Nanobody designs against a thiamine S protein from Methanomicrobiaceae

Target, thiamine S protein (possibly one domain of it): MRIKIKFYARFQEYFGSEIIKEIDNNSTDTLKSIAKSVTEDNPEGQAFIFDDAGNFYDYVILMKNGERIYSDDADEISAEDGDEIRIFPPVSGG

Starting nanobody, with residues numbered sequentially along the chain: QVQLVETGGGLVQAGGSLRLSCAASGSTFSILSTGWFRQAPGKEREFVATIILLFDLTYYADSVKGRFTISRDNGKNMVYLQMHSLKPEDTAIYYCAAARVARGEDAGEVDYWGQGTQVTVSS

Predicted structure:
């Protein structure tokens, strides 16, 4: 299956705007495991996304196909063929 | 590698204000967050506040929310802690702390410590 991961704002400085990930159709990969895989080559950028326990920081905003995914759910949601995952940094609220 | 120097500590009456400064020098490129911890006599170091340098996103211990404000200058070389409405229980040595993780809220996550600056709040 083929998954598109998009990074926004300051995350683009580390990962670019888009990564295409090819994974096996029988994979047990979750949204969290996929995000870790595509960010692992840039440990400095990855450190802004995941804490030391390997969980998304609560300020990271995740969307799957336009729907907001909360960090607690990211471990339990499997990717599907053609999925688009969007990863945003926090919105500056002042 | 990284040196942190605190200034601004002192004696202040309860209800007063004080501003702490932390100057960072050396190889600061890997520092993702800078913040403050404090240690009262006979107690463990406790988290006070941190700022995530990439986003200017701030976090506070519950005991200081609404009274303390962390900020920084245009670079990550100066970080400030503005303290208002000080209480005797805020009396402690305040340490600047720099971490290579985005949210350095745990003392075990801190990579560099300053020397500390004493804050004493009289009743």
């Amino acid at each position: 299956m083929r998954i598109k991961i998009k990074f926004y704002a300051r995350f683009q400085e580390y990962f670019g705007s888009e990564i295409i990930k090819e994974i096996d159709n029988n994979s047990t990969d979750t949204l969290k495991s996929i995000a870790k895989s595509v960010t692992e080559d840039n440990p400095e950028g990855q450190a802004f996304i995941f804490d030391d326990a390997g969980n998304f920081y609560d300020y990271v905003i995740l969307m799957k196909n336009g729907e907001r995914i909360y960090s607690d759910d990211a471990d339990e949601i499997s990717a599907e063929d053609g999925d688009e995952i969007r990863i945003f940094p926090p919105v500056s609220g002042g | 590698q990284v040196q942190l120097v605190e200034t601004g500590g002192g004696l202040v009456q309860a209800g007063g204000s004080l501003r702490l400064s932390c100057a960072a020098s050396g190889s600061t490129f890997s520092i993702l967050s800078t913040g403050w911890f404090r240690q009262a006599p006979g107690k463990e170091r406790e988290f006070v506040a941190t700022i995530i340098l990439l986003f200017d996103l701030t976090y506070y211990a519950d005991s200081v929310k609404g009274r303390f404000t962390i900020s920084r200058d245009n670079g990550k070389n100066m970080v400030y802690l503005q303290m208002h409405s000080l209480k005797p229980e805020d009396t402690a040595i305040y340490y600047c702390a720099a971490a290579r993780v985005a949210r350095g809220e745990d003392a075990g996550e801190v990579d560099y410590w300053g020397q500390g600056t004493q804050v004493t709040v009289s009743s």

All structures and outcomes here come from computed predictions of the interface, and no affinity was measured.

Design 1. The first mutation was L to P at position 54, in the binder's CDR2. The starting nanobody had no reliable placement on the target, so no contacts could be assigned to L54. The variant was predicted to bind worse than the start, which remained the running best. It had no reliable placement either. Proline restricts the backbone and removes an amide hydrogen, which may have disturbed the loop, but there were no contacts against which to check this.

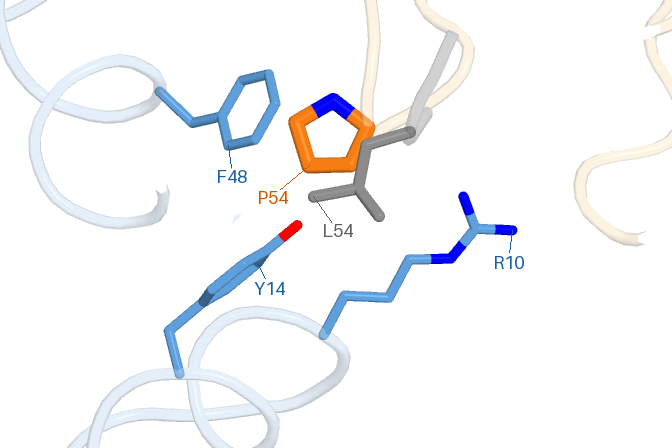
L to P at binder position 54, with the old side chain in gray, the new one in orange, and target residues R10, Y14 and F48 in blue. Dashes in these pictures mark polar contacts in a single prediction; some don't hold up in repeat predictions, and the text doesn't count them.

Design 2. The neighboring CDR2 residue was changed, F to L at position 55. The partners of F55 in the starting design were likewise unknown. Predicted binding was reduced, and the mutation was dropped. The model again failed to settle on a pose. Leucine keeps the hydrophobic character of phenylalanine but gives up its flat ring, so a loss of aromatic surface was one possible cause.

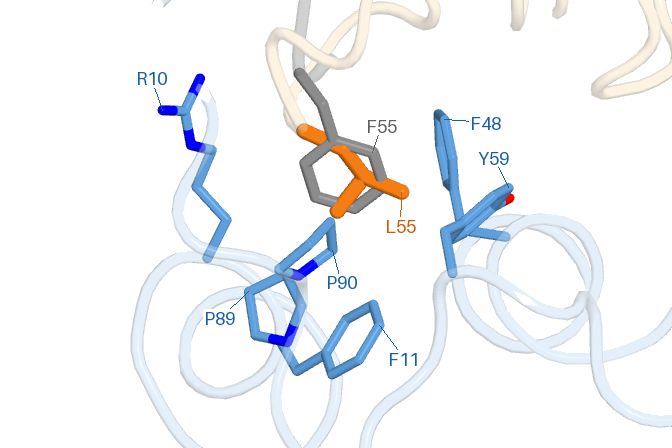
F to L at binder position 55, shown with target residues R10, F11, F48, Y59, P89 and P90.

Design 3. The same site received a larger aromatic side chain, F to W at position 55, again on the starting sequence with its undefined contacts. This design was inferior by the score, and its placement stayed uncertain. Since both a smaller and a larger hydrophobic residue had fallen short, the particular size and shape of phenylalanine may have mattered more than hydrophobicity alone.

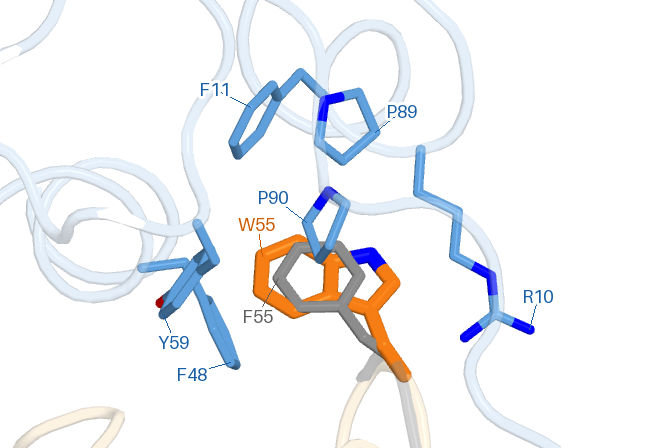
F to W at binder position 55, shown with target residues R10, F11, F48, Y59, P89 and P90.

Design 4. Next came I to L at position 52 in CDR2, where the isoleucine had no established target partners. The modelled interface deteriorated, and the start stayed the running best. No dependable pose emerged to explain the result. The two residues are isomers, but isoleucine branches closer to the backbone and favors extended conformations more strongly, so even this exchange can alter a loop.

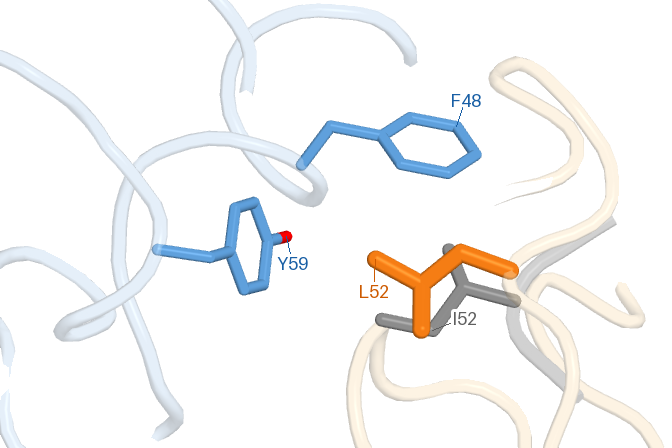
I to L at binder position 52, shown with target residues F48 and Y59.

Design 5. The mutation was L to Y at position 54, replacing the CDR2 leucine, whose contacts were still undefined, with a phenolic ring. The design was predicted to bind worse and was set aside. Its position on the target could not be trusted, so the cause remained open. Neither proline nor tyrosine had been an adequate substitute for this flexible aliphatic side chain.

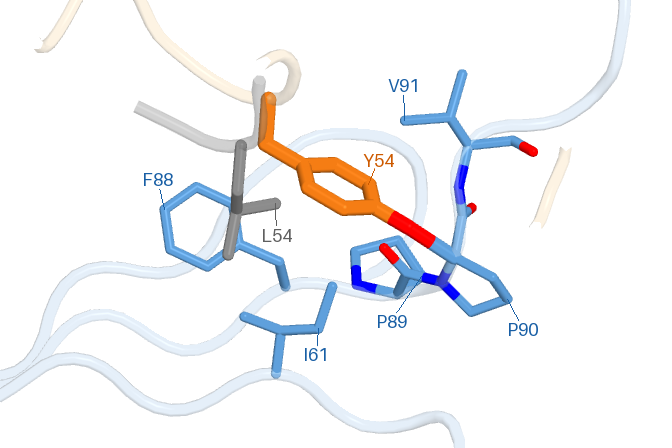
L to Y at binder position 54, with the old binder laid onto the new pose and target residues I61, F88, P89, P90 and V91 drawn.

Design 6. In CDR1, the mutation was L to Y at position 32. As elsewhere in the starting design, the old residue had no assignable contacts. The modelled interface improved, and this design became the running best. The binder now adopted a credible pose, with Y32 lying against E44, A47 and F48 in a helical part of the target. A tyrosine ring can cover a small residue such as alanine and meet a neighboring aromatic ring, while its polar end tolerates the surroundings of a glutamate. That broader fit probably helped to anchor the binder.

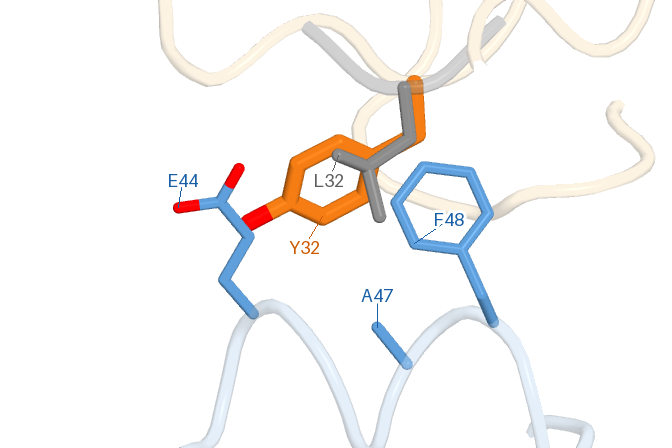
L to Y at binder position 32, shown with target residues E44, A47 and F48.

Design 7. With Y32 in place, a CDR2 charge was reversed by D to K at position 56. The aspartate had made no persistent contact with the target. Predicted binding was greatly reduced, so D56 was kept. The variant lost its well-defined pose, an effect that direct contacts did not explain. Aspartate often stabilizes turns by hydrogen bonding to nearby backbone, and it may have supported the shape of CDR2 in this way.

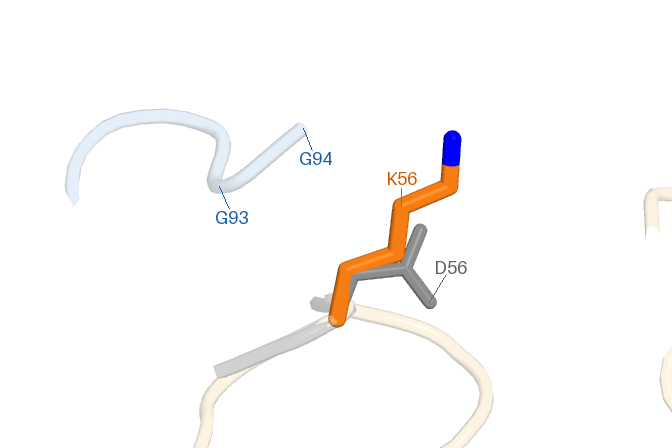
D to K at binder position 56, with the variant laid onto the earlier design's pose and target residues G93 and G94 drawn.

Design 8. The CDR3 mutation E to Q at position 109 exchanged an acid for its amide. Binder E109 had sat close to target D52, a loop residue that is also negatively charged. The design was superior by the score and became the running best, carrying Y32 and Q109. The glutamine made only slight contact with D52. The gain therefore probably came from relieving electrostatic repulsion while keeping a polar side chain of nearly the same size.

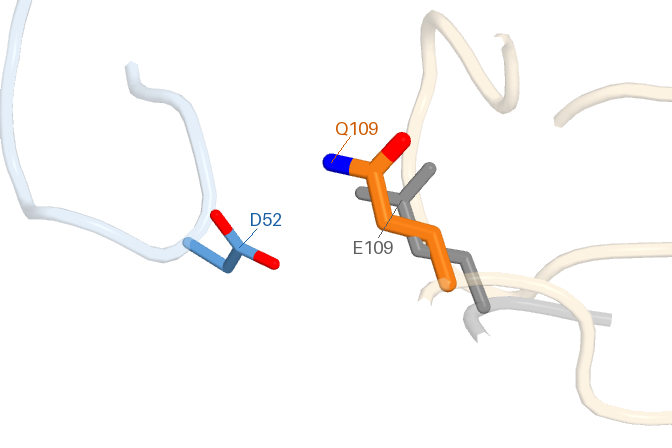
E to Q at binder position 109, shown with target residue D52.

Design 9. The mutation was L to Q at position 54. In the running best, this CDR2 leucine rested against target R10, Y14 and F48, and it formed a backbone hydrogen bond with R10. The modelled interface deteriorated sharply, and the mutation was rejected. No trustworthy pose remained. Two aromatic rings and the aliphatic stem of an arginine offer a largely nonpolar surface, where a polar amide would be costly to bury. Together with the earlier proline and tyrosine results, this suggested a need for a hydrophobic side chain of leucine's shape.

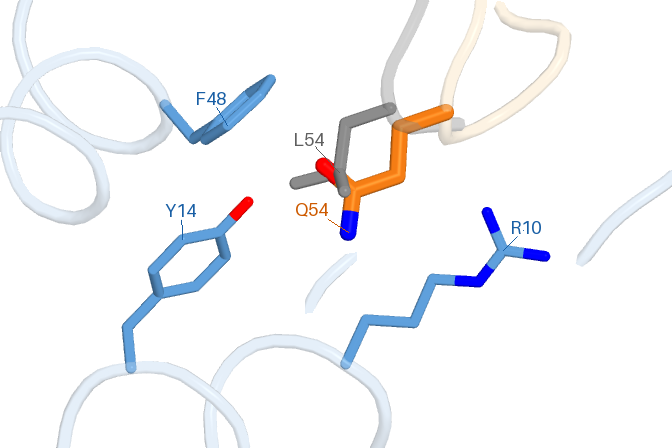
L to Q at binder position 54, shown with target residues R10, Y14 and F48.

Design 10. A charge in CDR3 was reversed by E to R at position 105. The glutamate had no consistent partner on the target. This variant was predicted to bind much worse, leaving the running best unchanged. The model could no longer place the binder with confidence, and the contacts offered no explanation. An effect on the conformation or charge balance of CDR3 was possible, since binder R103 lay only two positions away.

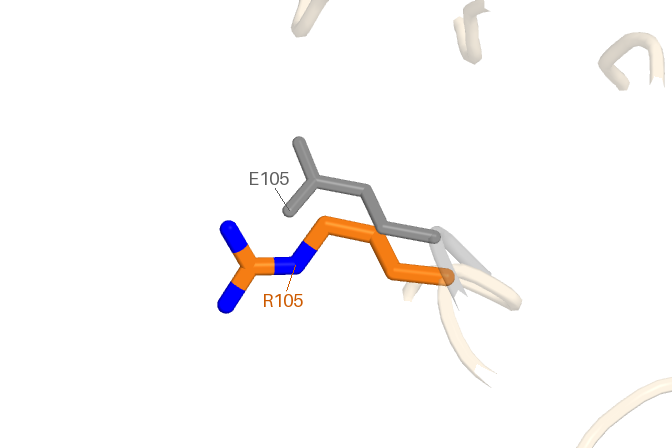
E to R at binder position 105, with no target residue close enough to be drawn.

Design 11. The CDR1 site was changed by Y to S at position 32. The tyrosine had covered target E44, A47 and F48. By the score, the result was far inferior, and Y32 was retained. Serine still touched F48 but reached neither E44 nor A47. Both residues carry a hydroxyl, so that group alone was not enough, and the ring's surface and reach were the likely source of tyrosine's advantage.

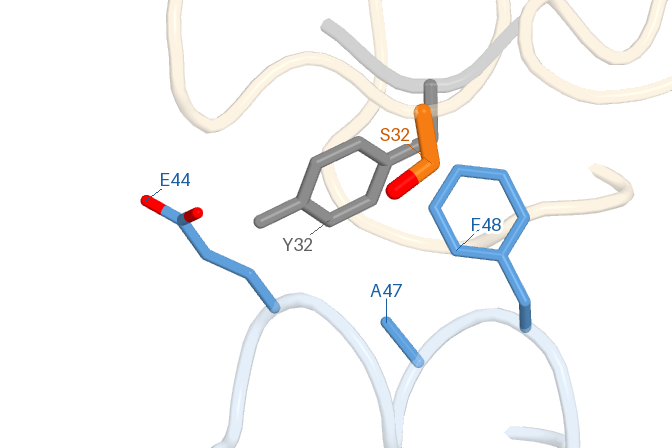
Y to S at binder position 32, shown with target residues E44, A47 and F48.

Design 12. The mutation was F to R at position 55. This CDR2 phenylalanine had nestled among target F11, F48, Y59, P89 and P90, where helical and loop residues meet. Predicted binding fell steeply, and the running best stood. The arginine variant had no dependable pose. Aromatic and proline rings make good partners for a phenyl ring, whereas a charged guanidinium group would have to shed water to enter such a site. The earlier failures of leucine and tryptophan suggested that the site also selected for shape.

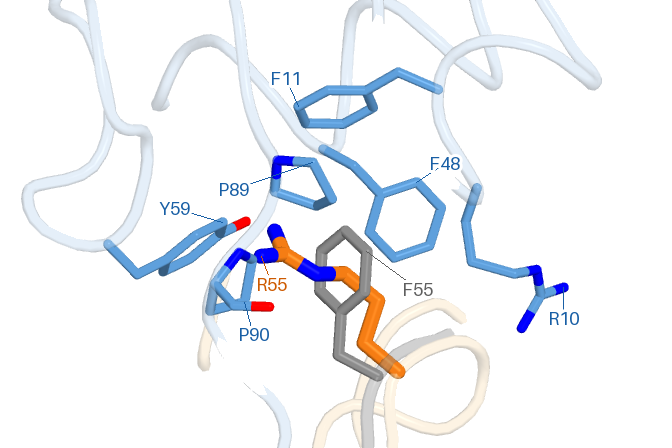
F to R at binder position 55, with the variant laid onto the earlier design's pose and target residues R10, F11, F48, Y59, P89 and P90 drawn.

Design 13. Further along CDR2, the mutation was L to P at position 57. The leucine had leaned on target Y59 and P90, both of which also contacted binder F55. The design was predicted to bind far worse and was discarded. Its placement became uncertain. Proline is nonpolar but has less reach than leucine and constrains the backbone, so it may have both weakened this contact and distorted the segment carrying L54 and F55.

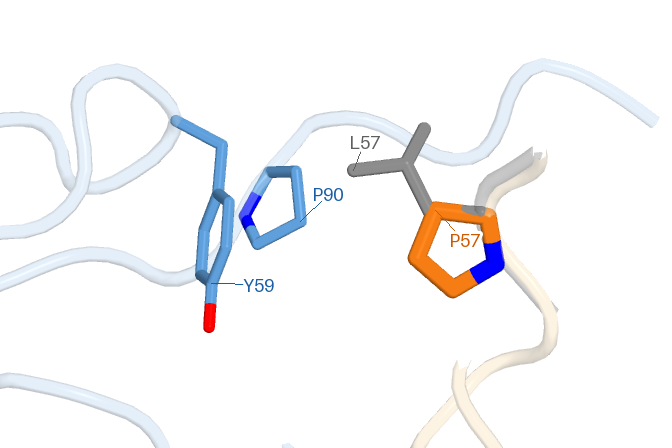
L to P at binder position 57, with the variant laid onto the earlier design's pose and target residues Y59 and P90 drawn.

Design 14. A hydroxyl was removed from CDR2 by Y to F at position 59. The binder's tyrosine had only grazed target D58 and the target's own Y59. The modelled interface deteriorated, so the tyrosine stayed. Phenylalanine kept a faint contact with target Y59 but none with D58. The hydroxyl may have suited this polar edge of the interface, although such marginal contacts were weak evidence for a cause.

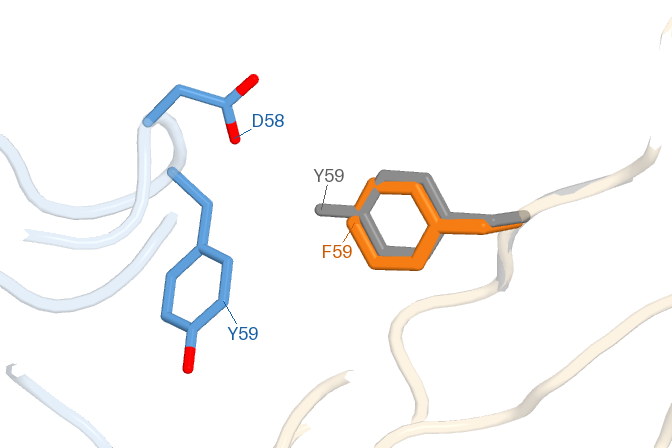
Y to F at binder position 59, shown with target residues D58 and Y59.

Design 15. The original CDR1 residue was restored by Y to L at position 32, this time with Q109 present. The tyrosine had been in contact with target E44, A47 and F48. Predicted binding was strongly reduced, and the reversion was not carried forward. Leucine reached A47 and F48 but missed E44, and a new contact between binder R103 and target Y59 did not compensate. Both leucine and serine had thus lost E44, supporting the inference that a long aromatic side chain was needed to span this patch.

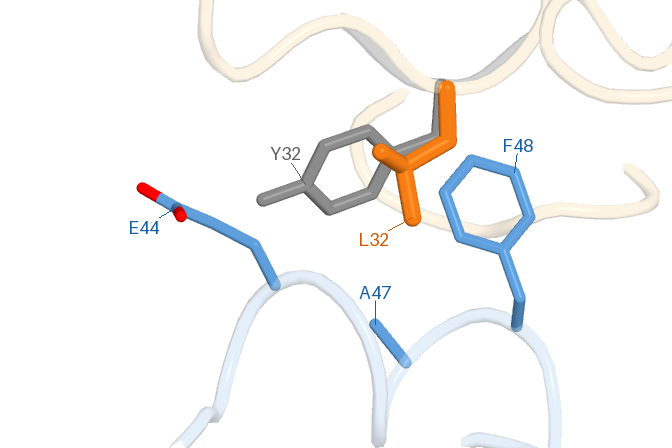
Y to L at binder position 32, shown with target residues E44, A47 and F48.

Design 16. In CDR3, the mutation was A to G at position 102. The alanine had fitted against target F48 and Y57 and made a backbone hydrogen bond to Y57. This design was markedly inferior by the score, and A102 was kept. The pose was no longer reliable. Removing the methyl group took away a small nonpolar contact, and glycine's flexibility probably made it harder to hold the backbone in position for the hydrogen bond.

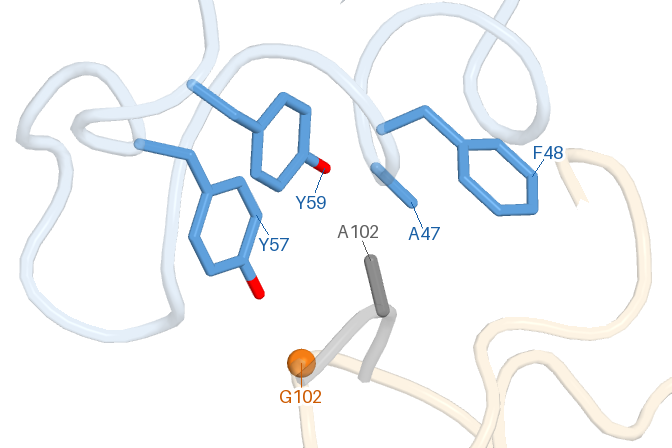
A to G at binder position 102, with the variant laid onto the earlier design's pose and target residues A47, F48, Y57 and Y59 drawn.

Design 17. The same alanine, with its contacts to target F48 and Y57 and its backbone bond to Y57, was replaced by A to P at position 102. The variant was predicted to bind worse, and the running best was unchanged. Proline touched target A47, F48, Y57 and Y59, and binder R103 gained a contact with target Y59, but the hydrogen bond from position 102 disappeared. Proline has no amide hydrogen to donate, and the added contacts apparently did not repay the lost bond. Alanine seemed to supply both the side chain missing from glycine and the backbone chemistry missing from proline.

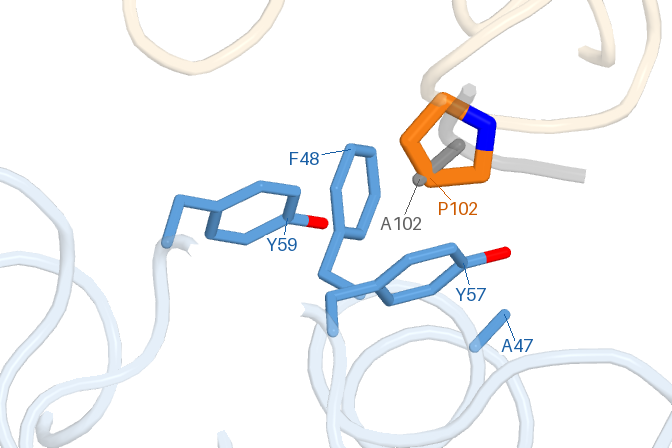
A to P at binder position 102, shown with target residues A47, F48, Y57 and Y59.

Design 18. The CDR3 mutation G to I at position 104 added a branched side chain where glycine had made no lasting target contact. Predicted binding was improved, and the design became the running best. Isoleucine made no lasting contact either, but binder V101 now rested against target D52. The benefit was probably indirect, with the more restricted backbone of isoleucine favoring a CDR3 conformation that presented its neighbors better.

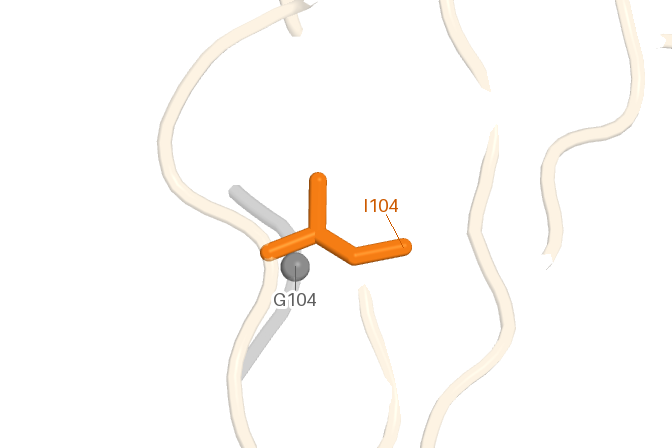
G to I at binder position 104, with no target residue close enough to be drawn.

Design 18 was the best overall. It carried L to Y at position 32, G to I at position 104 and E to Q at position 109, had a confidently modelled interface, and was predicted to bind far better than the start.

Final nanobody: QVQLVETGGGLVQAGGSLRLSCAASGSTFSIYSTGWFRQAPGKEREFVATIILLFDLTYYADSVKGRFTISRDNGKNMVYLQMHSLKPEDTAIYYCAAARVARIEDAGQVDYWGQGTQVTVSS

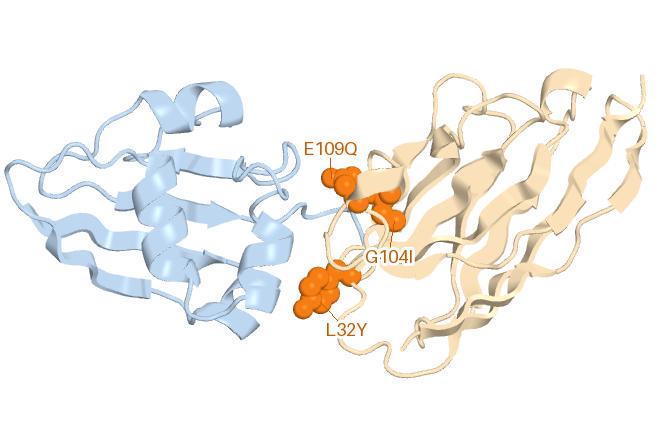
The whole final complex, with the target in pale blue, the binder in pale orange, and the side chains that differ from the start as orange spheres.

The predictions favored a binder that surrounded target F48 with closely fitting hydrophobic and aromatic groups. In CDR1, position 32 called for tyrosine, spanning target E44, A47 and F48. In CDR2, the preferred residues were I52 against target F48 and Y59, L54 against target R10, Y14 and F48 with a backbone bond to R10, F55 among the target's aromatic and proline rings, and L57 against target Y59 and P90.

CDR3 supplied most of the polar interactions in the final model. Binder A102 and R103 both made backbone hydrogen bonds to target Y57, and R103 formed a salt bridge with target D58, although position 103 was never varied. Near target D52, the predictions favored neutral Q109, which hydrogen bonded to it in the final design, with V101 alongside. Isoleucine was preferred to glycine at position 104, probably for the sake of loop shape.

The predictions argued against a negative charge beside target D52, smaller side chains at binder position 32, polar or reshaped residues at 54 and 55, proline at 54, 57 or 102, and glycine at 102. They also favored keeping binder D56, Y59 and E105, even though these residues had little or no direct contact with the target.